# Side-chain replacements in a minibinder against a DUF4443 protein

Target, a DUF4443 domain-containing protein from a Hadesarchaea archaeon: MGRGPLPKFTEVHVRAALELIHRMGRVGRPLLGKKLGLGEGSTRDLLLLLKKRGLVKPSRGGHVLTEKGRKKLGEPMKFVKLDCGELTVGEVDVAVLVKDAAEKVRGGIEERDEAIKMGAQGATVLVFKEGGLYFPDSGKRVEGRIGKELVENLKPREGDVIIIGTGKNEVEAEMGARAAAMRLERKR

Starting minibinder, 85 residues: MIRVESKEKNEELEKLVQDNLKKLGFKKGKTDYKSLPSSPIDIYDPSGKPIFDAFFSRRIAPSIFKLVVKDKKTKERHTLLVYLE

Folding the sequences together gives this model.
């Protein structure tokens, strides 16, 4: 995973860490670093920050969420690995649903740029409306099998957004999708 | 007015992409950050057959952006730099 000379962590990594620990129950430092695409030093610093914020605590063989950590996490994002074919530039694609965000999308460029800054090769943003998925810049509908699979796996409703992070591997694709989704959630 | 460079120095590919971008109206002063497509576009061969998906990456400099073309058949990827002159 490469983004600049010395990888550092961001709020995207904070959210990803809490979500991973929640899902796994207990996570050690090596697995956390691997899953988030962080080096050993950055992973150590991330865990120190999470402990200082009271969000995680040591447990035998790793770290677990505190009650405060579980509350801070809120609703976990739903990620789905799919082959999105001609929709994406990368070798591996990971899609995520962002609820009720269609009105905040203005072409999808800002979301793509956030994914790239996180280390992905790109991100594709689709708006769900009138039973279909559409590119927000052209208004073109996503046709065929890929559109059906995205809808079946993520079950969007009117006004939802699907973001597909894409990269060389699953870590890059997922972290890109997460960064783009978080950017979109914060937009007004 | 448009110059395209590939890592492989593939002049045939560079000319093909250059010609397609000219048809789409890419030129200095009209193509800014907000006008770059966020969705993939088709690149056509001289016979009119679509052969690549083109993906725009972020702008590198005011008149330079990165483009990746993905072969529709083989899925091979080629990175290109586009200079708007």
């Amino acid at each position: 995973m490469g983004r600049g000379p010395l990888p550092k962590f961001t709020e995207v990594h904070v959210r990803a860490a809490l979500e991973l620990i929640h899902r796994m129950g207990r996570v050690g430092r090596p697995l956390l670093g691997k899953k988030l695409g962080l080096g050993e030093g950055s992973t150590r610093d991330l865990l120190l920050l999470l402990k200082k914020r009271g969000l995680v605590k040591p447990s035998r063989g790793g770290h677990v969420l505190t009650e405060k950590g579980r509350k801070k996490l809120g609703e976990p994002m739903k990620f789905v690995k799919l082959d999105c074919g001609e929709l994406t530039v990368g070798e591996v694609d990971v899609a995520v649903l962002v609820k009720d965000a269609a009105e905040k999308v203005r072409g999808g460029i800002e979301e793509r740029d956030e994914a790239i800054k996180m280390g992905a090769q790109g991100a594709t943003v689709l708006v769900f409306k009138e039973g279909g998925l559409y590119f927000p810049d052209s208004g073109k509908r996503v046709e065929g099998r890929i559109g059906k699979e995205l809808v079946e796996n993520l079950k969007p409703r009117e006004g939802d957004v699907i973001i597909i992070g894409t990269g060389k591997n699953e870590v890059e694709a997922e972290m890109g999708a997460r960064a783009a989704a978080m950017r979109l959630e914060r937009k007004r | 007015m448009i110059r395209v460079e590939s890592k492989e120095k593939n002049e045939e590919l560079e000319k093909l992409v250059q010609d397609n971008l000219k048809k789409l109206g890419f030129k200095k002063g009209k193509t800014d950050y907000k006008s770059l497509p966020s969705s993939p576009i088709d690149i056509y061969d001289p016979s009119g057959k679509p052969i690549f998906d083109a993906f725009f990456s972020r702008r590198i400099a005011p008149s330079i952006f990165k483009l990746v073309v993905k072969d529709k058949k083989t899925k091979e990827r080629h990175t290109l730099l586009v200079y708007l002159e």

The site on the target includes a mostly extended stretch from D83 to E91, a helix carrying I109, R112, D113, I116 and K117, and a loop around F135 and D137. The starting binder meets the extended stretch with strand residues F55, V68, K70 and R77, while its loop from Y33 to P40 reaches the helix and the F135 loop.

All structures and binding changes here come from a computational model of the interface, and none is measured. Each design is compared with the parent sequence, meaning the best one up to that point.

## 1. Position 38, S to A

Replacing S with A at position 38 increases predicted affinity. In this binder loop, S38 packs against target G108 and I109 and hydrogen bonds to D137 and the backbone of G107. A38 gives up the hydroxyl's bonds but keeps the packing and a backbone hydrogen bond to D137. Nearby, binder Y33 gains a hydrogen bond to target R112, and binder P40 now touches target L87.

A methyl group may suit this close approach better than a hydroxyl, which must shed water to fit. A38 is carried forward.

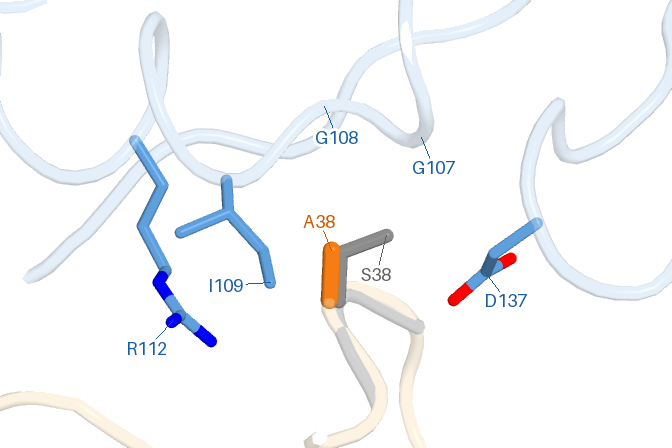
S to A at position 38 near target G107, G108, I109, R112 and D137, with the old side chain in gray, the new one in orange and target residues in blue. Here and below, any dashes link polar atoms that lie close in one sampled model; a bond that most other predictions lack is treated as absent in the text.

## 2. Position 55, F to P

With P in place of F at position 55, the design scores far below the parent sequence. F55 sits in the binder's third strand and lies against target L87, T88 and V89. The model cannot place the P55 variant reliably on the target. Proline removes both the aromatic surface and a backbone NH that strands use for pairing, so either packing or the fold could suffer. F55 stays.

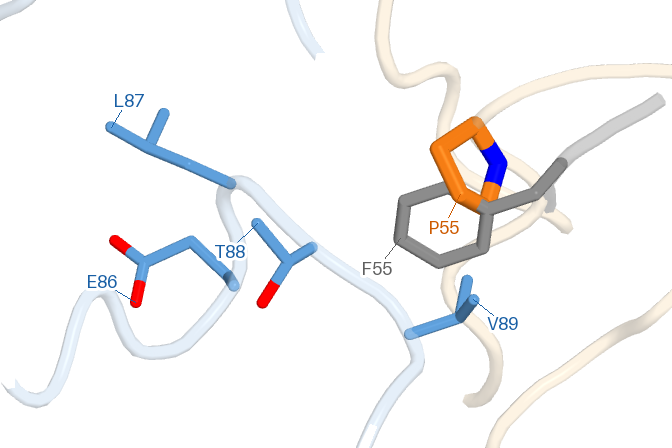
F to P at position 55, with target E86, L87, T88 and V89.

## 3. Position 33, Y to E

The modelled interaction gets stronger when Y becomes E at position 33. In the parent sequence, this loop tyrosine rests on target I109 and D113 and hydrogen bonds to R112 and D113. E33 makes no lasting contact with the target. Instead, binder S35 settles against I109 and the backbone of binder L36 bonds to R112, while P40 loses its contact with target L87.

The gain plausibly comes from the loop reseating itself once the bulky ring is gone. E33 joins the parent sequence.

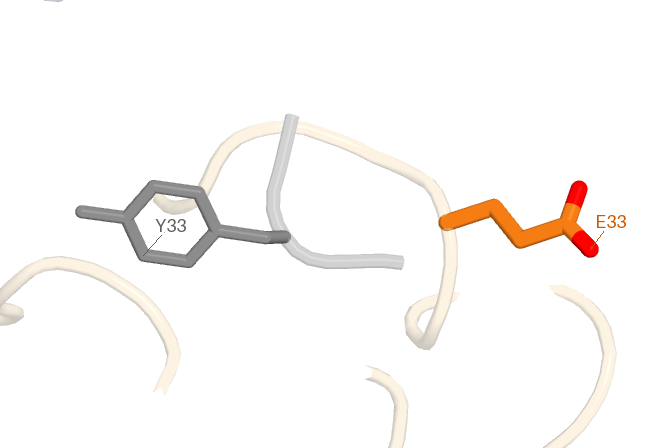
Y to E at position 33, with the old binder superimposed on the new pose and no target residue near enough to draw.

## 4. Position 40, P to M

Predicted affinity decreases sharply with P to M at position 40. Binder P40 packs against the ring of target F135, whereas the M40 design has no dependable bound arrangement. Methionine is also nonpolar, but it is long and flexible and lacks proline's restraint on the backbone, which may be what shapes this loop. The replacement is dropped.

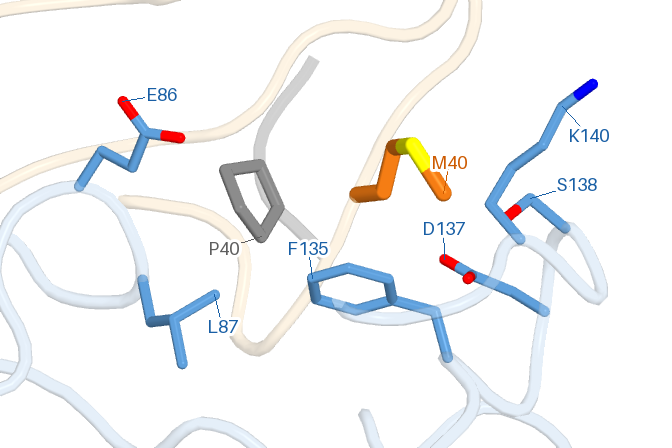
P to M at position 40, with target E86, L87, F135, D137, S138 and K140.

## 5. Position 75, K to R

The design with K to R at position 75 scores above the parent sequence. K75, in the binder's fifth strand, has no consistent partner on the target, but R75 forms a salt bridge with target D83. Both side chains are positive, so the likely advantage is arginine's slightly longer reach and its flat guanidinium group, which pairs well with a carboxylate. R75 is kept.

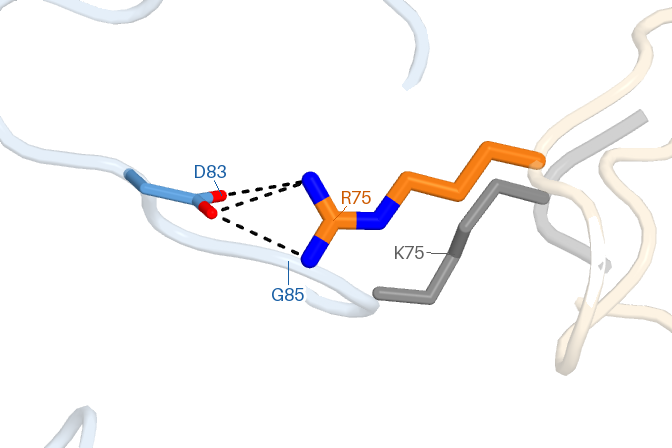
K to R at position 75, with target D83 and G85.

## 6. Position 56, F to Y

Changing F to Y at position 56 makes the modelled interaction much weaker. F56, in the third strand, hydrogen bonds to target R112 through its backbone. Y56 packs against R112, but that bond is gone. The added hydroxyl may shift the ring and the strand with it, though the contacts do not establish why so small a change costs so much. The parent sequence keeps F56.

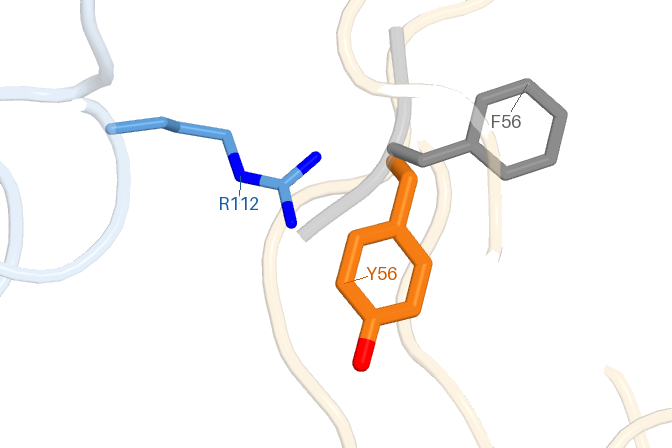
F to Y at position 56, with target R112.

## 7. Position 40, P to V

P to V at position 40 scores well below the parent sequence. Where P40 meets target F135, V40 lies on L87 and T88. Binder F55 leaves those same residues for target R112 and G122, binder R77 loses its packing on V89, and binder E33 comes close to the like-charged target D113.

The whole interface appears to slip. Since both a long and a compact nonpolar replacement do poorly here, proline's ring and fixed backbone probably matter more than hydrophobicity alone. P40 remains.

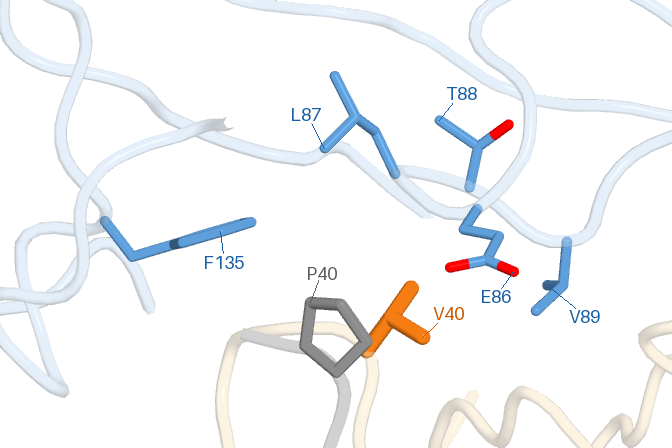
P to V at position 40, with target E86, L87, T88, V89 and F135.

## 8. Position 38, A to S

Going from A back to S at position 38, now with E33 and R75 present, decreases predicted affinity. The serine again hydrogen bonds to target D137 and the G107 backbone. It keeps alanine's contact with I109 but loses the one with G108. As in design 1, the hydroxyl's extra bonds apparently do not outweigh the close nonpolar fit of a methyl group, and A38 stays.

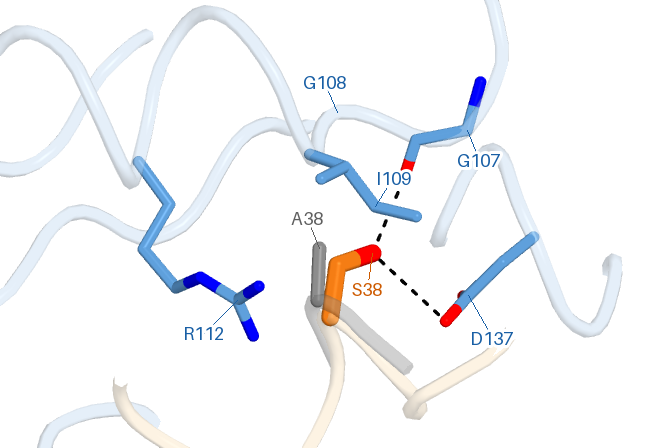
A to S at position 38, with target G107, G108, I109, R112 and D137.

## 9. Position 38, A to E

A to E at position 38 brings a large decrease in predicted affinity. A38 fits against target G108 and I109 with its backbone bonded to D137, while the E38 design yields no trustworthy placement. Glutamate would bring both bulk and a negative charge close to D137, and either could unseat the loop. It is not retained.

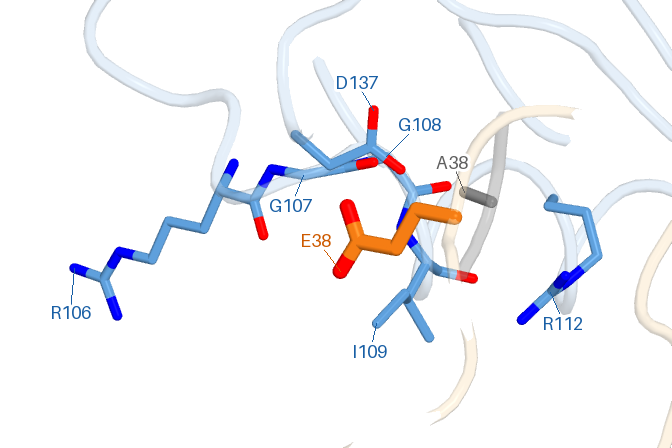
A to E at position 38, with the variant overlaid on the earlier design's pose beside target R106, G107, G108, I109, R112 and D137.

## 10. Position 57, S to E

The modelled interaction gets weaker with S to E at position 57. This binder loop residue only grazes target R112 and I116 as serine, and I116 and Q121 as glutamate. No salt bridge to R112 appears, and such marginal contacts leave the loss unexplained. S57 is kept.

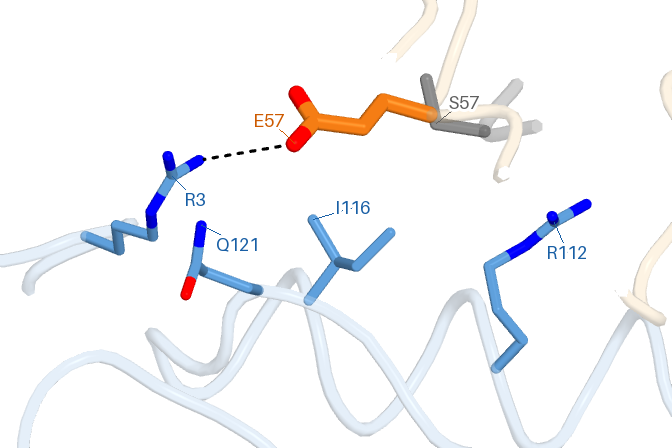
S to E at position 57, with target R3, R112, I116 and Q121.

## 11. Position 38, A to L

With A to L at position 38, the design scores far below the parent sequence. Alanine's snug fit on target G108 and I109 gives way to a complex that the model cannot settle on. Leucine is uncharged yet fares poorly, as glutamate does, which points to lack of room as the shared problem. Serine's milder penalty fits that reading, since it is small but polar. A38 remains.

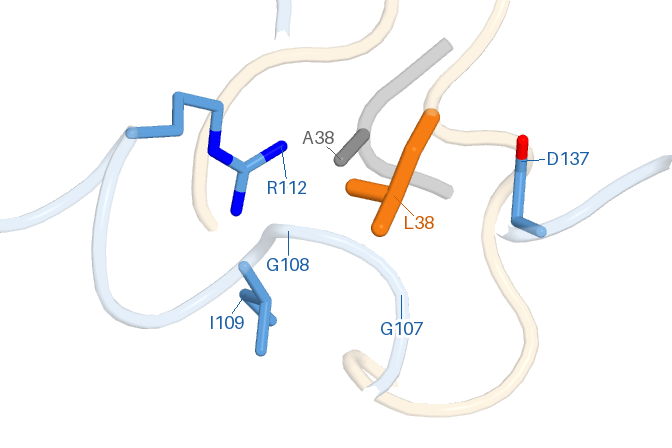
A to L at position 38, with target G107, G108, I109, R112 and D137.

## 12. Position 58, R to M

Predicted affinity increases with R to M at position 58. In the loop after the binder's third strand, R58 just brushes target D113 and I116. M58 packs along the target helix against D113, I116 and K117. A flexible nonpolar side chain can cover I116 and the hydrocarbon parts of its charged neighbours, and removing a positive charge near K117 may also help. M58 is carried forward.

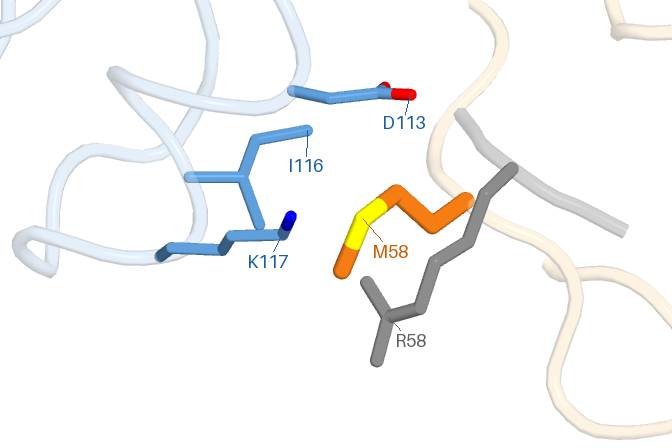
R to M at position 58, with target D113, I116 and K117.

## 13. Position 53, D to T

D to T at position 53 leaves predicted affinity essentially unchanged. D53, in the third strand, lies against target E86 despite their matching negative charges. T53 removes that pairing but hardly reaches E86. Less repulsion and less packing may cancel, or neither may matter much. The parent sequence retains D53.

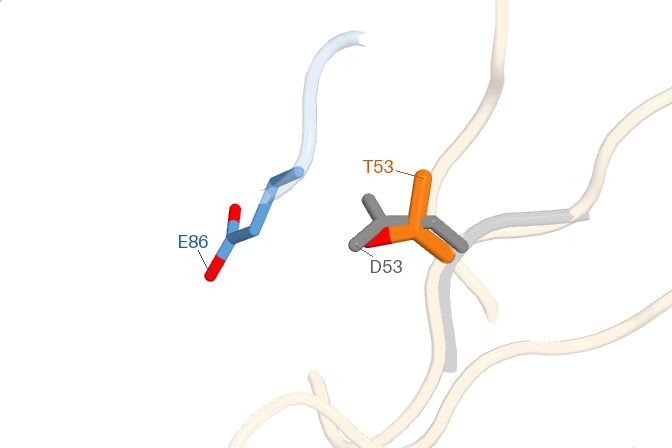
D to T at position 53, with target E86.

## 14. Position 70, K to A

The modelled interaction gets far weaker when K becomes A at position 70. From the binder's fourth strand, K70 hydrogen bonds to the backbone of target G85 and T88, and A70 holds no steady contact. The losses spread: binder K72 loses a salt bridge with target E86, and M58 lifts away from target D113 and K117.

The lysine's long reach and amino group seem to anchor the binder's position as a whole. K70 stays.

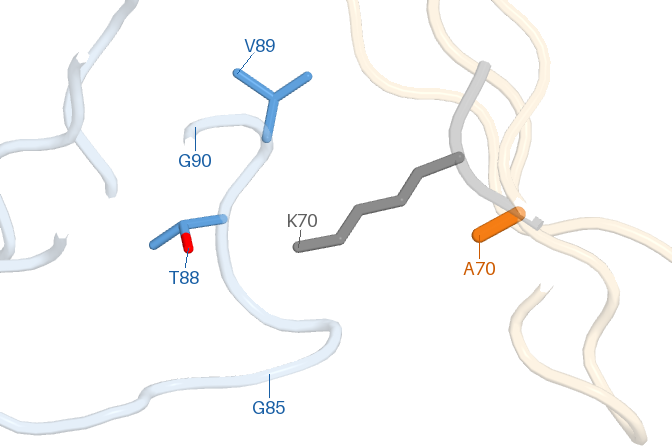
K to A at position 70, with target G85, T88, V89 and G90.

## 15. Position 51, I to V

The design with I to V at position 51 scores about level with the parent sequence. Neither residue, in the binder's third strand, makes persistent contact with the target. Both are branched, nonpolar and well suited to strands, so the binder probably absorbs the loss of a carbon with little adjustment. I51 is left in place.

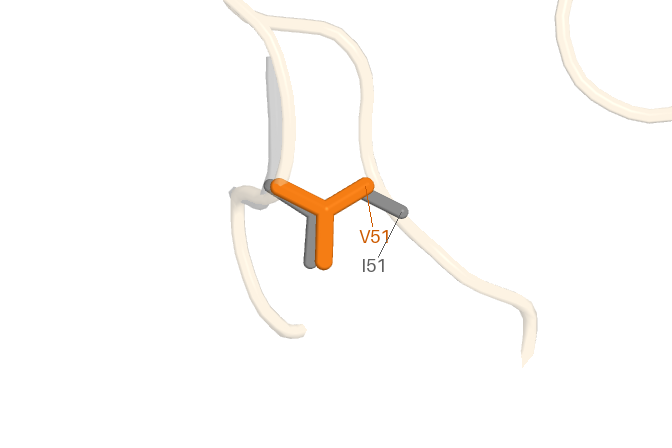
I to V at position 51, with no target residue close enough to appear.

## 16. Position 77, R to E

Replacing R with E at position 77 decreases predicted affinity steeply. R77, in the fifth strand, hydrogen bonds to the backbone of target V89 and lies against E91. With E77, the model finds no convincing way to seat the binder. Glutamate cannot donate that hydrogen bond and would put a negative charge next to E91, and both effects probably contribute. R77 is kept.

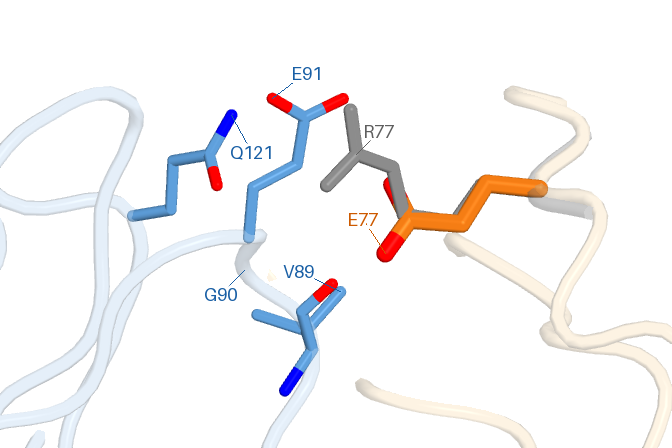
R to E at position 77, with the variant superimposed on the earlier design's pose beside target V89, G90, E91 and Q121.

## The resulting binder

The best overall is design 12, which carries Y to E at position 33, S to A at position 38, R to M at position 58 and K to R at position 75. Its predicted affinity is far above that of the starting binder, and its interface is modelled with confidence.

Final sequence: MIRVESKEKNEELEKLVQDNLKKLGFKKGKTDEKSLPASPIDIYDPSGKPIFDAFFSMRIAPSIFKLVVKDKKTRERHTLLVYLE

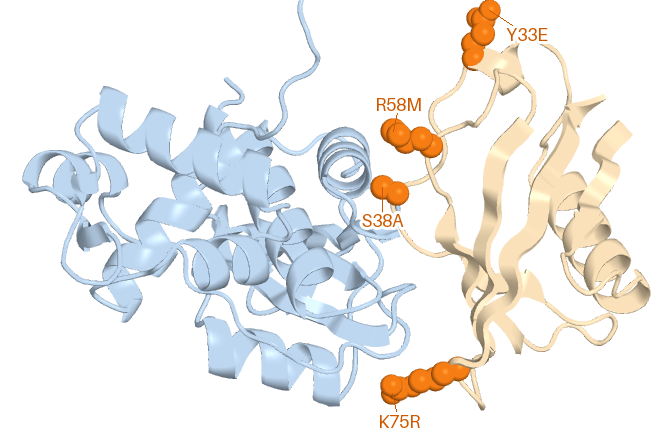
The whole final complex, with the target in pale blue, the binder in pale orange and side chains that differ from the start as orange spheres.

## What this target wants from a binder

Along the target's D83 to E91 stretch, the predictions favor long, positive side chains around an aromatic contact. Binder K70 and R77 bond to the target backbone, R75 pairs with D83, and F55 covers L87, T88 and V89. Binder K72 and V68 also meet this stretch, though neither is tested by replacement.

Against the target helix, the predictions favor a small nonpolar residue, A38, at G108 and I109, and a flexible nonpolar one, M58, over I116. The binder backbone at L36, P37 and F56 bonds to target R112, and P40 appears to hold the loop against target F135. At position 33, glutamate is preferred to tyrosine, apparently because it lets the neighbouring residues engage.

The modelled results argue against bulk or a hydroxyl at position 38, giving up proline at 40, proline at 55, tyrosine at 56, glutamate at 57 or 77, and trimming K70 to alanine. The replacements tried at positions 51 and 53 make little predicted difference.